# Side-chain changes in a minibinder against NreB/nitrogen regulatory protein A

The target was a Bacillaceae protein annotated as "two-component system, NarL family, sensor histidine kinase NreB/nitrogen regulatory protein A", or possibly one domain of it.

Target sequence: MGYLKELVLTECDSLKQNVPCDFVGIALQNRNDPDITWPYAMGNRNEKYKYITVRYGKGIAGKVISSARPMEITDFTKNILGKITDYPIMLAEKLVAAYSVPLVWNGLPRGALLIGYRHARQFDEQEKQKLREVARKLESFLPSHFTEE

Starting binder sequence: MGMFSSSFERNGKAFRRELDKFLKKAKKEGDEEYYNFLLSAWNDPEVKKLSSKERLSEEEAKRLFDVVDGYSYDYFTEQ

Backbone model:
């Protein structure tokens, strides 16, 4: 699995440079339960993101996976839905803005790709399109993580 | 918060068992700061009280997760 990790991190690094953004993360639903973790990140401030586990439908990743729709936060310091503790990736990485899209394979959303910033901002269509392009690439080789074993 | 999903909703003892699993894993892996966060939640008097029950009211379940969320907030926002 060093090969898969290298491919994923190469795509994350390229995305981080081309947007650019402060943080890139990939959340994946576990194979054998509905829990969601963050196995891949670039621009992380420490290693605490690795300890984030959320249930299906919870957190940014859980909401993106359960709805199969993008989620956008332009200013985490203002007017958020629910409590700030509902968004552990934002807390752990001190993110203020984020945009996340689902990763879908075999017709099922089972992951989420997120870009984040440590300041408030709007997301334009060019950034969203870049994120969708990277998501399509990840969808082409991430299934081997779940199916090839 | 995300670590301790609301899917355990009304069974405090089930939540306690999951917290124990996380504690054992954290101790085995040697991450002292993560282990101490989990241990603080484990030893909290209100967490102990609520997680000793097999059946929680909706209000009790919300309270349990609110208290645990406080510990999670402290851990993830420190540094």
């Amino acid at each position: 699995m060093g090969y898969l990790k290298e491919l994923v991190l190469t795509e994350c690094d390229s995305l981080k440079q081309n947007v650019p953004c402060d943080f890139v993360g990939i959340a994946l639903q576990n194979r054998n339960d509905p829990d969601i973790t963050w196995p891949y990140a670039m621009g992380n401030r420490n290693e605490k993101y690795k300890y984030i586990t959320v249930r299906y439908g919870k957190g940014i990743a859980g909401k993106v996976i359960s709805s199969a729709r993008p989620m956008e936060i332009t200013d985490f310091t203002k007017n958020i839905l629910g409590k700030i503790t509902d968004y552990p990736i934002m807390l752990a990485e001190k993110l203020v803005a984020a945009y996340s899209v689902p990763l879908v394979w075999n017709g099922l959303p089972r992951g989420a790709l997120l870009i984040g910033y440590r300041h408030a901002r709007q997301f334009d269509e060019q950034e969203k399109q870049k994120l969708r392009e990277v998501a399509r690439k990840l969808e082409s080789f991430l299934p081997s993580h779940f199916t090839e074993e | 918060m995300g670590m301790f999903s609301s899917s355990f909703e009304r069974n405090g003892k089930a939540f306690r068992r999951e917290l124990d699993k996380f504690l054992k894993k954290a101790k085995k892996e040697g991450d002292e700061e993560y282990y101490n966060f989990l241990l603080s939640a484990w030893n909290d008097p209100e967490v102990k009280k609520l997680s000793s029950k097999e059946r929680l009211s909706e209000e009790e379940a919300k309270r349990l997760f609110d208290v645990v969320d406080g510990y999670s907030y402290d851990y993830f926002t420190e540094q």

All structures and outcomes described here were computed, and no affinity was measured.

## Target Y51 and the patch around target L91

The first mutant, Y34K, replaced a tyrosine in the binder's helix 2 that rested against target Y51. Predicted affinity was much lower, and the starting design remained the current lead. The mutant could not be placed on the target with confidence. A flexible, charged lysine was probably a poor substitute for one aromatic ring lying against another.

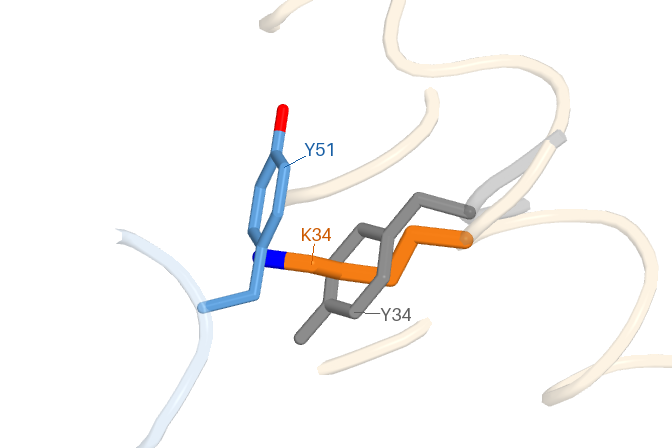
Y34K is shown beside target Y51, with the mutant overlaid on the earlier pose, the old side chain in gray, the new one in orange and the target in blue. These views use one predicted model apiece and draw its polar contacts as dashes; only those that persist from model to model count as bonds in the text.

F76L changed a phenylalanine in the binder's helix 4 that touched target K48, Y51, I52 and A92. It was predicted to strengthen binding, and this mutant became the current lead. The leucine kept target I52 and A92 but exchanged K48 and Y51 for P88 and L91, while binder M3 came to rest on target Y51. The smaller, branched side chain may have fitted this nonpolar patch better than a flat ring.

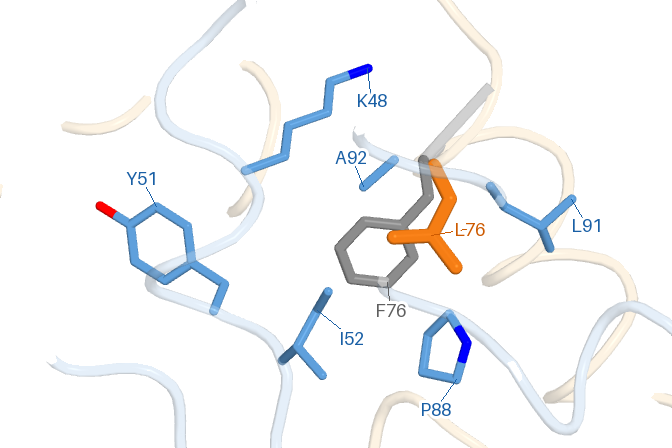
F76L is shown among target K48, Y51, I52, P88, L91 and A92.

## The binder's N-terminal loop and the helical contacts

M3E/Q79M altered both ends of the binder. M3 lay against target Y51 and I52, whereas Q79 only grazed target R45. Predicted affinity fell sharply, and neither change was kept. No reliable bound arrangement emerged. Putting a carboxylate against nonpolar surface was a plausible cause, although this mutant could not separate the effects of its two changes.

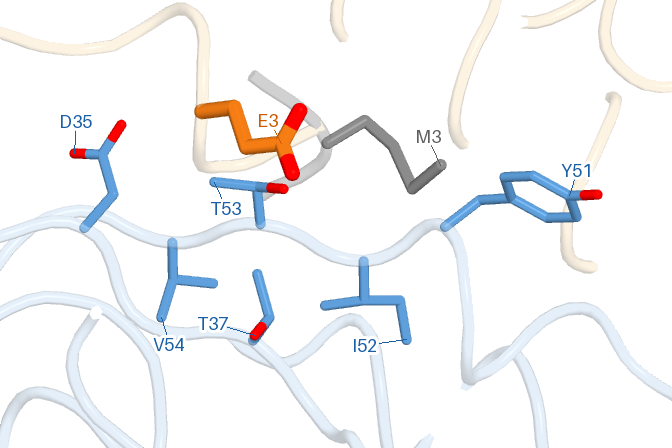
M3E is overlaid on the earlier pose, with target D35, T37, Y51, I52, T53 and V54.

S5G removed the side chain of a binder loop serine that made only faint contact with target D35, T53 and R55. Predicted affinity was higher, so S5G joined F76L in the current lead. The glycine touched those residues just as lightly, but neighboring binder S6 gained a backbone hydrogen bond to target D35 and settled against target R55. Glycine allows backbone angles that other residues resist, which may have let the loop follow the target more closely.

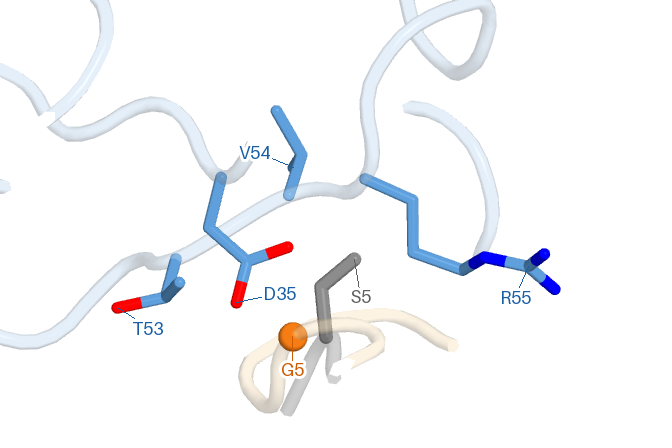
S5G is shown near target D35, T53, V54 and R55.

Y34W put a larger ring system where the binder's tyrosine met target Y51. This was predicted to weaken binding greatly, and the tyrosine stayed. Tryptophan still lay against target Y51, so the contacts alone did not explain the loss. Taken with Y34K, the result suggested that the site depended on tyrosine's particular size, shape or hydroxyl group, beyond simple aromatic character.

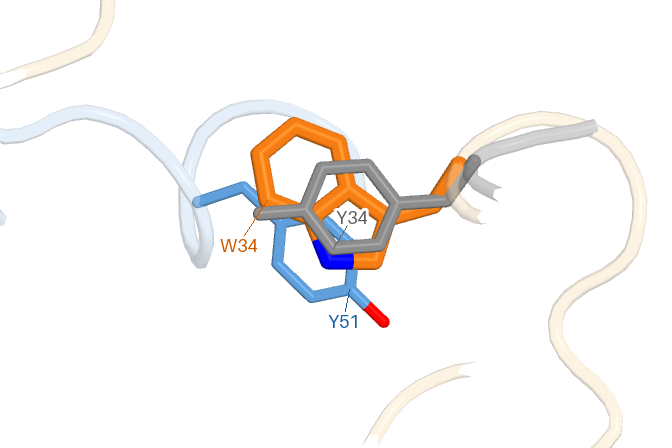
Y34W is shown next to target Y51.

In the current lead, binder M3 leaned on target Y51 and shared a backbone hydrogen bond with target T53. Changing it to valine, M3V, lowered predicted affinity and was not carried forward. Valine still reached target Y51, but the backbone bonds from binder positions 3 and 4 to target T53 disappeared, and binder L76 lost its contact with target I52 and L91. A shorter side chain that branches close to the backbone may have shifted the loop, and helix 4 with it.

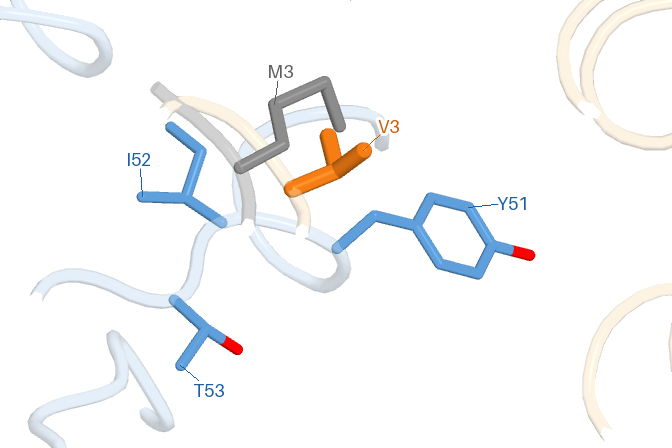
M3V is shown with target Y51, I52 and T53.

L76E introduced an acid in place of the binder leucine that sat among target I52, P88, L91 and A92. Predicted affinity was far lower, so leucine was retained. The modelling gave no dependable placement for this mutant. Burying glutamate there would probably strip water from its charge without offering a partner, a cost that neither leucine nor phenylalanine had to pay.

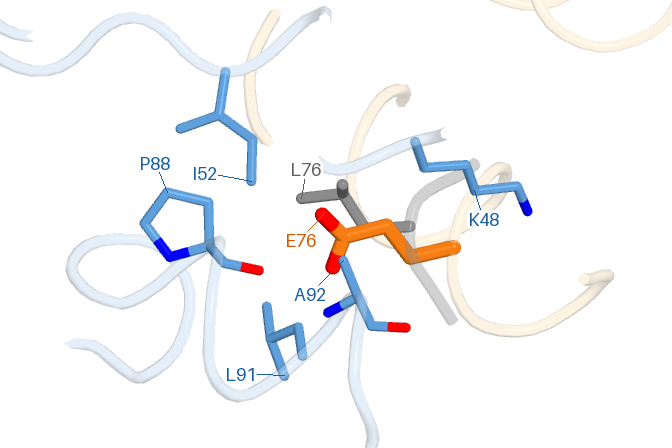
L76E is superimposed on the earlier pose, with target K48, I52, P88, L91 and A92.

S6F replaced a binder loop serine that hydrogen-bonded to target D35 through both backbone and side chain and lay against target R55. Predicted affinity was about the same, and the current lead stood. Phenylalanine lost the bonds to target D35 and merely brushed R55, while binder M3 lost contact with target Y51. The serine's hydrogen bonds may have been worth little on balance, as is common where water competes for the same groups.

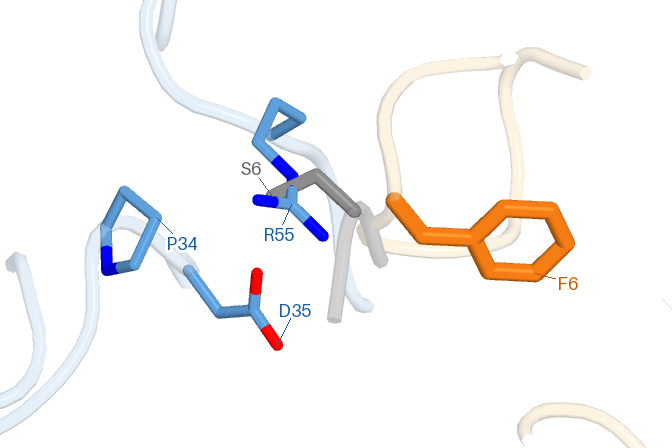
S6F is shown near target P34, D35 and R55.

## Helix 4 and the surroundings of target Y51

Y73Q changed a tyrosine in the binder's helix 4 that covered target I84, T85 and L91. The change was predicted to weaken binding and was dropped. Glutamine kept target I84 and T85 but no longer reached L91, and binder L76 slipped away from target I52. The broad ring probably helped seat this part of the helix in a way that a slim, polar side chain could not.

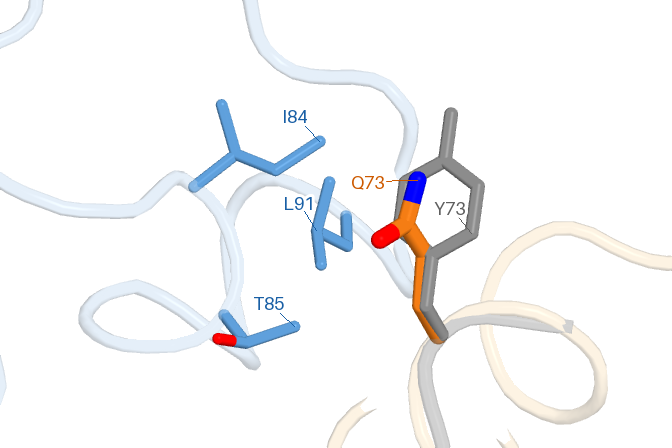
Y73Q is shown against target I84, T85 and L91.

M3N placed a short amide at the binder position that had touched target Y51 and bonded to the backbone of target T53. Predicted affinity dropped steeply, leaving methionine in place. Asparagine preserved the backbone bond but lost target Y51. Also gone were the hydrogen bonds from binder F4 to target T53 and from the binder S6 side chain to target D35, along with the contact between binder L76 and target I52. The valine, asparagine and glutamate mutants were all consistent with a need for a long, nonpolar side chain here.

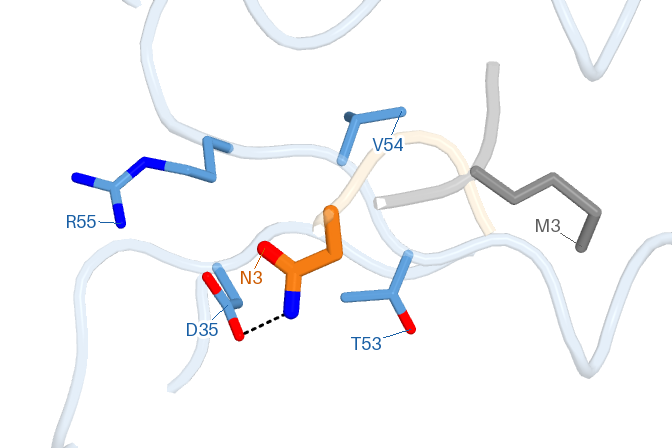
M3N is shown with target D35, T53, V54 and R55, with the earlier binder overlaid on the new pose.

S7H/Y34R combined a change at a binder loop serine that skimmed target D35 with another at the tyrosine facing target Y51. Together they were predicted to weaken binding severely, and both were discarded. How the mutant would sit on the target was uncertain. The earlier results at binder position 34 made arginine the likelier cause, but S7H was never tested alone.

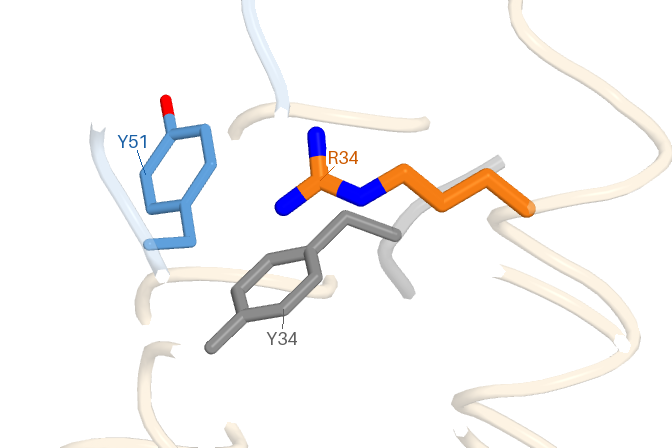
Y34R is shown beside target Y51.

Y75F removed the hydroxyl from a binder helix 4 tyrosine that lay along target K48 and hydrogen-bonded to it through the backbone. Predicted affinity was essentially unchanged, and the change was not adopted. Phenylalanine kept these interactions and also touched target Y51, while binder L76 lost target I52 and L91. The hydroxyl seemed dispensable, though gains and losses may also have offset each other.

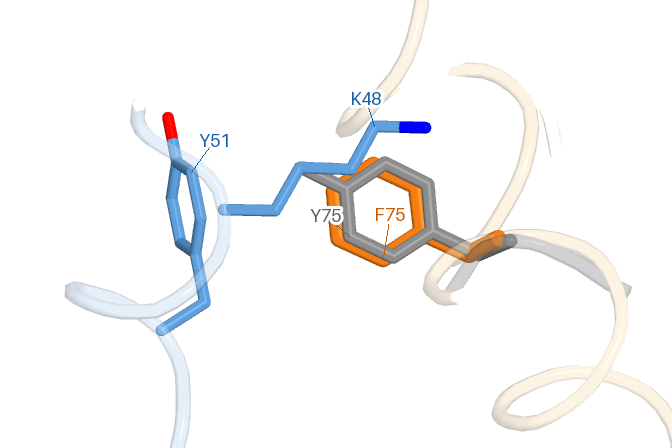
Y75F is shown with target K48 and Y51.

G2V added a branched side chain near the binder's N-terminus, where glycine had made only glancing contact with target I52, T53, V54, T85 and P88. The mutant had lower predicted affinity and was set aside. Valine met target Y51 and formed a backbone hydrogen bond with target T53, while binder F4 lost its own bond to that residue. Because these new contacts resembled those of binder M3, the loop may have slid into a less favorable alignment.

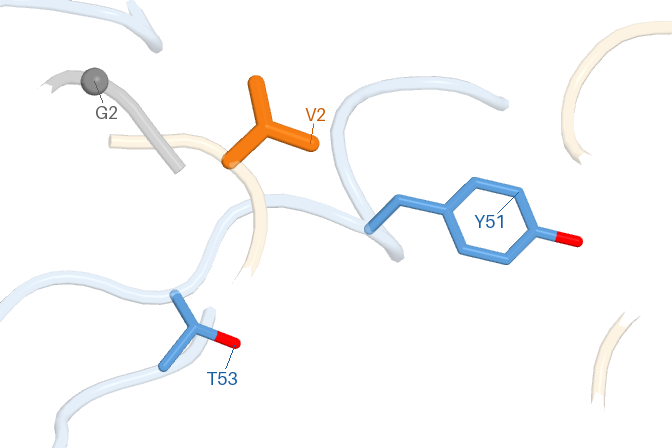
G2V is shown with target Y51 and T53, with the earlier binder superimposed on the new pose.

## The binder's helix 1 and C-terminal region

F22R replaced a phenylalanine in the binder's helix 1 that had no consistent contact with the target. Predicted affinity rose, and the current lead now carried S5G/F22R/F76L. Arginine only brushed target Y51 and T53, but binder G5 gained a backbone hydrogen bond with target T53. The benefit may have been indirect, coming from a better-seated N-terminal loop.

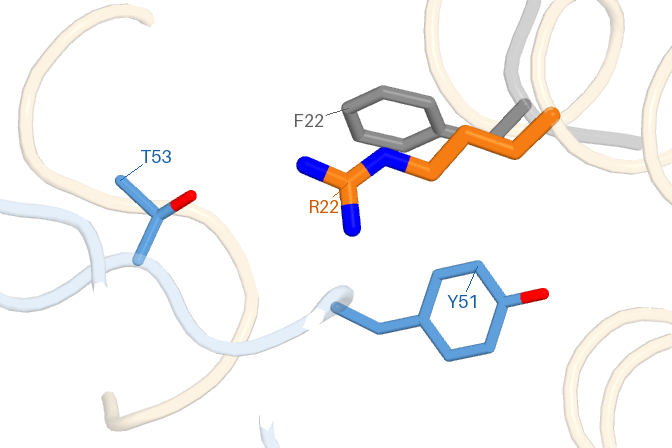
F22R is shown near target Y51 and T53.

Q79D changed the binder's C-terminal residue, whose backbone hydrogen-bonded to target R45. It made no appreciable difference to predicted affinity, so the current lead kept its glutamine. Aspartate formed salt bridges with target R45 and K94. At a mobile chain end, the attraction may only just have repaid the cost of ordering the side chains and displacing their water.

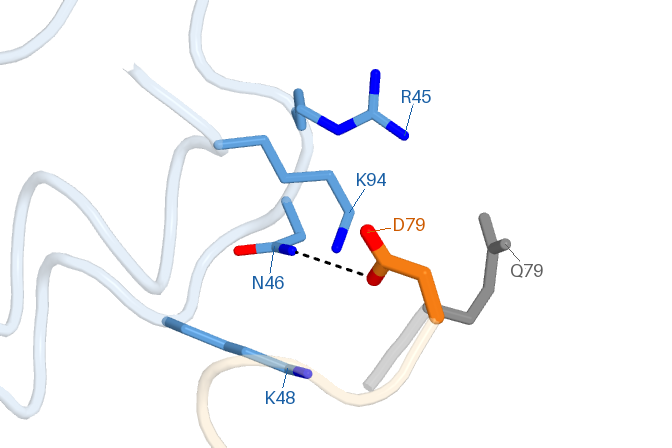
Q79D is shown with target R45, N46, K48 and K94.

E78S shortened the adjacent binder loop residue, which engaged target K48 through a backbone hydrogen bond. Predicted affinity stayed level, and the change was left out. Serine kept that bond and added one from its side chain to the same lysine. The backbone interaction, available to either residue, probably mattered more than the identity of the side chain.

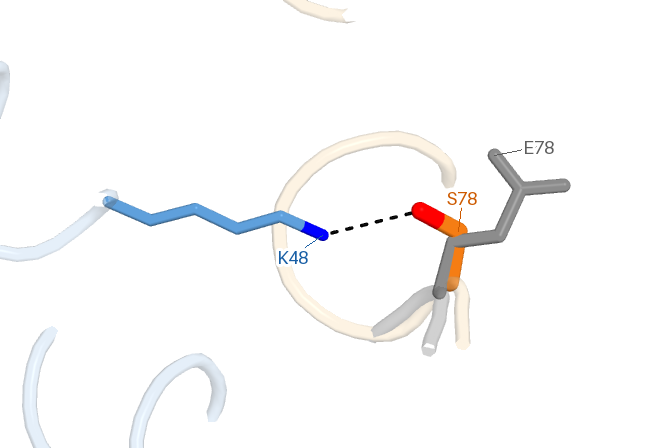
E78S is shown beside target K48.

F65E/Q79D paired a change at a binder helix 4 phenylalanine that lacked any stable target contact with one at the terminal glutamine bonded to target R45. The pair was predicted to strengthen binding, and both changes entered the current lead. Binder D79 formed a salt bridge with target R45, binder E65 sat near the similarly charged target D86, and binder M3 lost contact with target I52. Since Q79D alone had been neutral, the gain appeared to require F65E, either by itself or in combination. The contacts did not explain why, as neighboring acids would ordinarily repel.

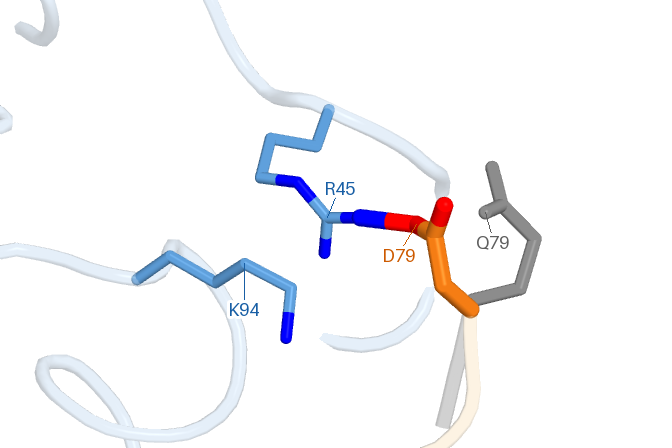
Q79D is shown with target R45 and K94.

## The interface as a whole

The best design overall carried S5G/F22R/F65E/F76L/Q79D. Its predicted affinity was much higher than that of the starting binder, and its interface was modelled with confidence.

Final binder sequence: MGMFGSSFERNGKAFRRELDKRLKKAKKEGDEEYYNFLLSAWNDPEVKKLSSKERLSEEEAKRLEDVVDGYSYDYLTED

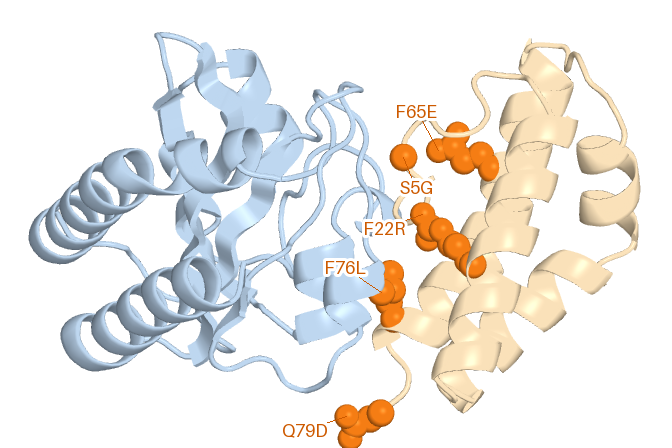
The whole final complex is shown with the target in pale blue, the binder in pale orange and the side chains that differ from the start as orange spheres.

The predictions favored a binder that covered target Y51 and the nonpolar surface formed by target I52, I84, P88, L91 and A92. Against Y51, they preferred tyrosine at binder position 34 and a long, nonpolar methionine at position 3. On the nonpolar surface, they preferred leucine at binder position 76 and the ring of tyrosine at 73.

They also favored an N-terminal loop whose backbone could pair with target T53, with glycine at binder positions 2 and 5. Arginine was preferred to phenylalanine at binder position 22, where it hydrogen-bonded to the backbone of target Y51 in the final model. Acids at binder positions 65 and 79 were favored as a pair, for unclear reasons, while positions 6, 75 and 78 tolerated the changes tried.

The changes to avoid, by these predictions, were a charged or bulkier residue at binder position 34, a short or polar one at 3, a branched one at 2, loss of the ring at 73 and an acid at 76. Extra polar contacts at the binder's tail did little for predicted affinity on their own, and close nonpolar fit with a well-seated loop appeared to count for more.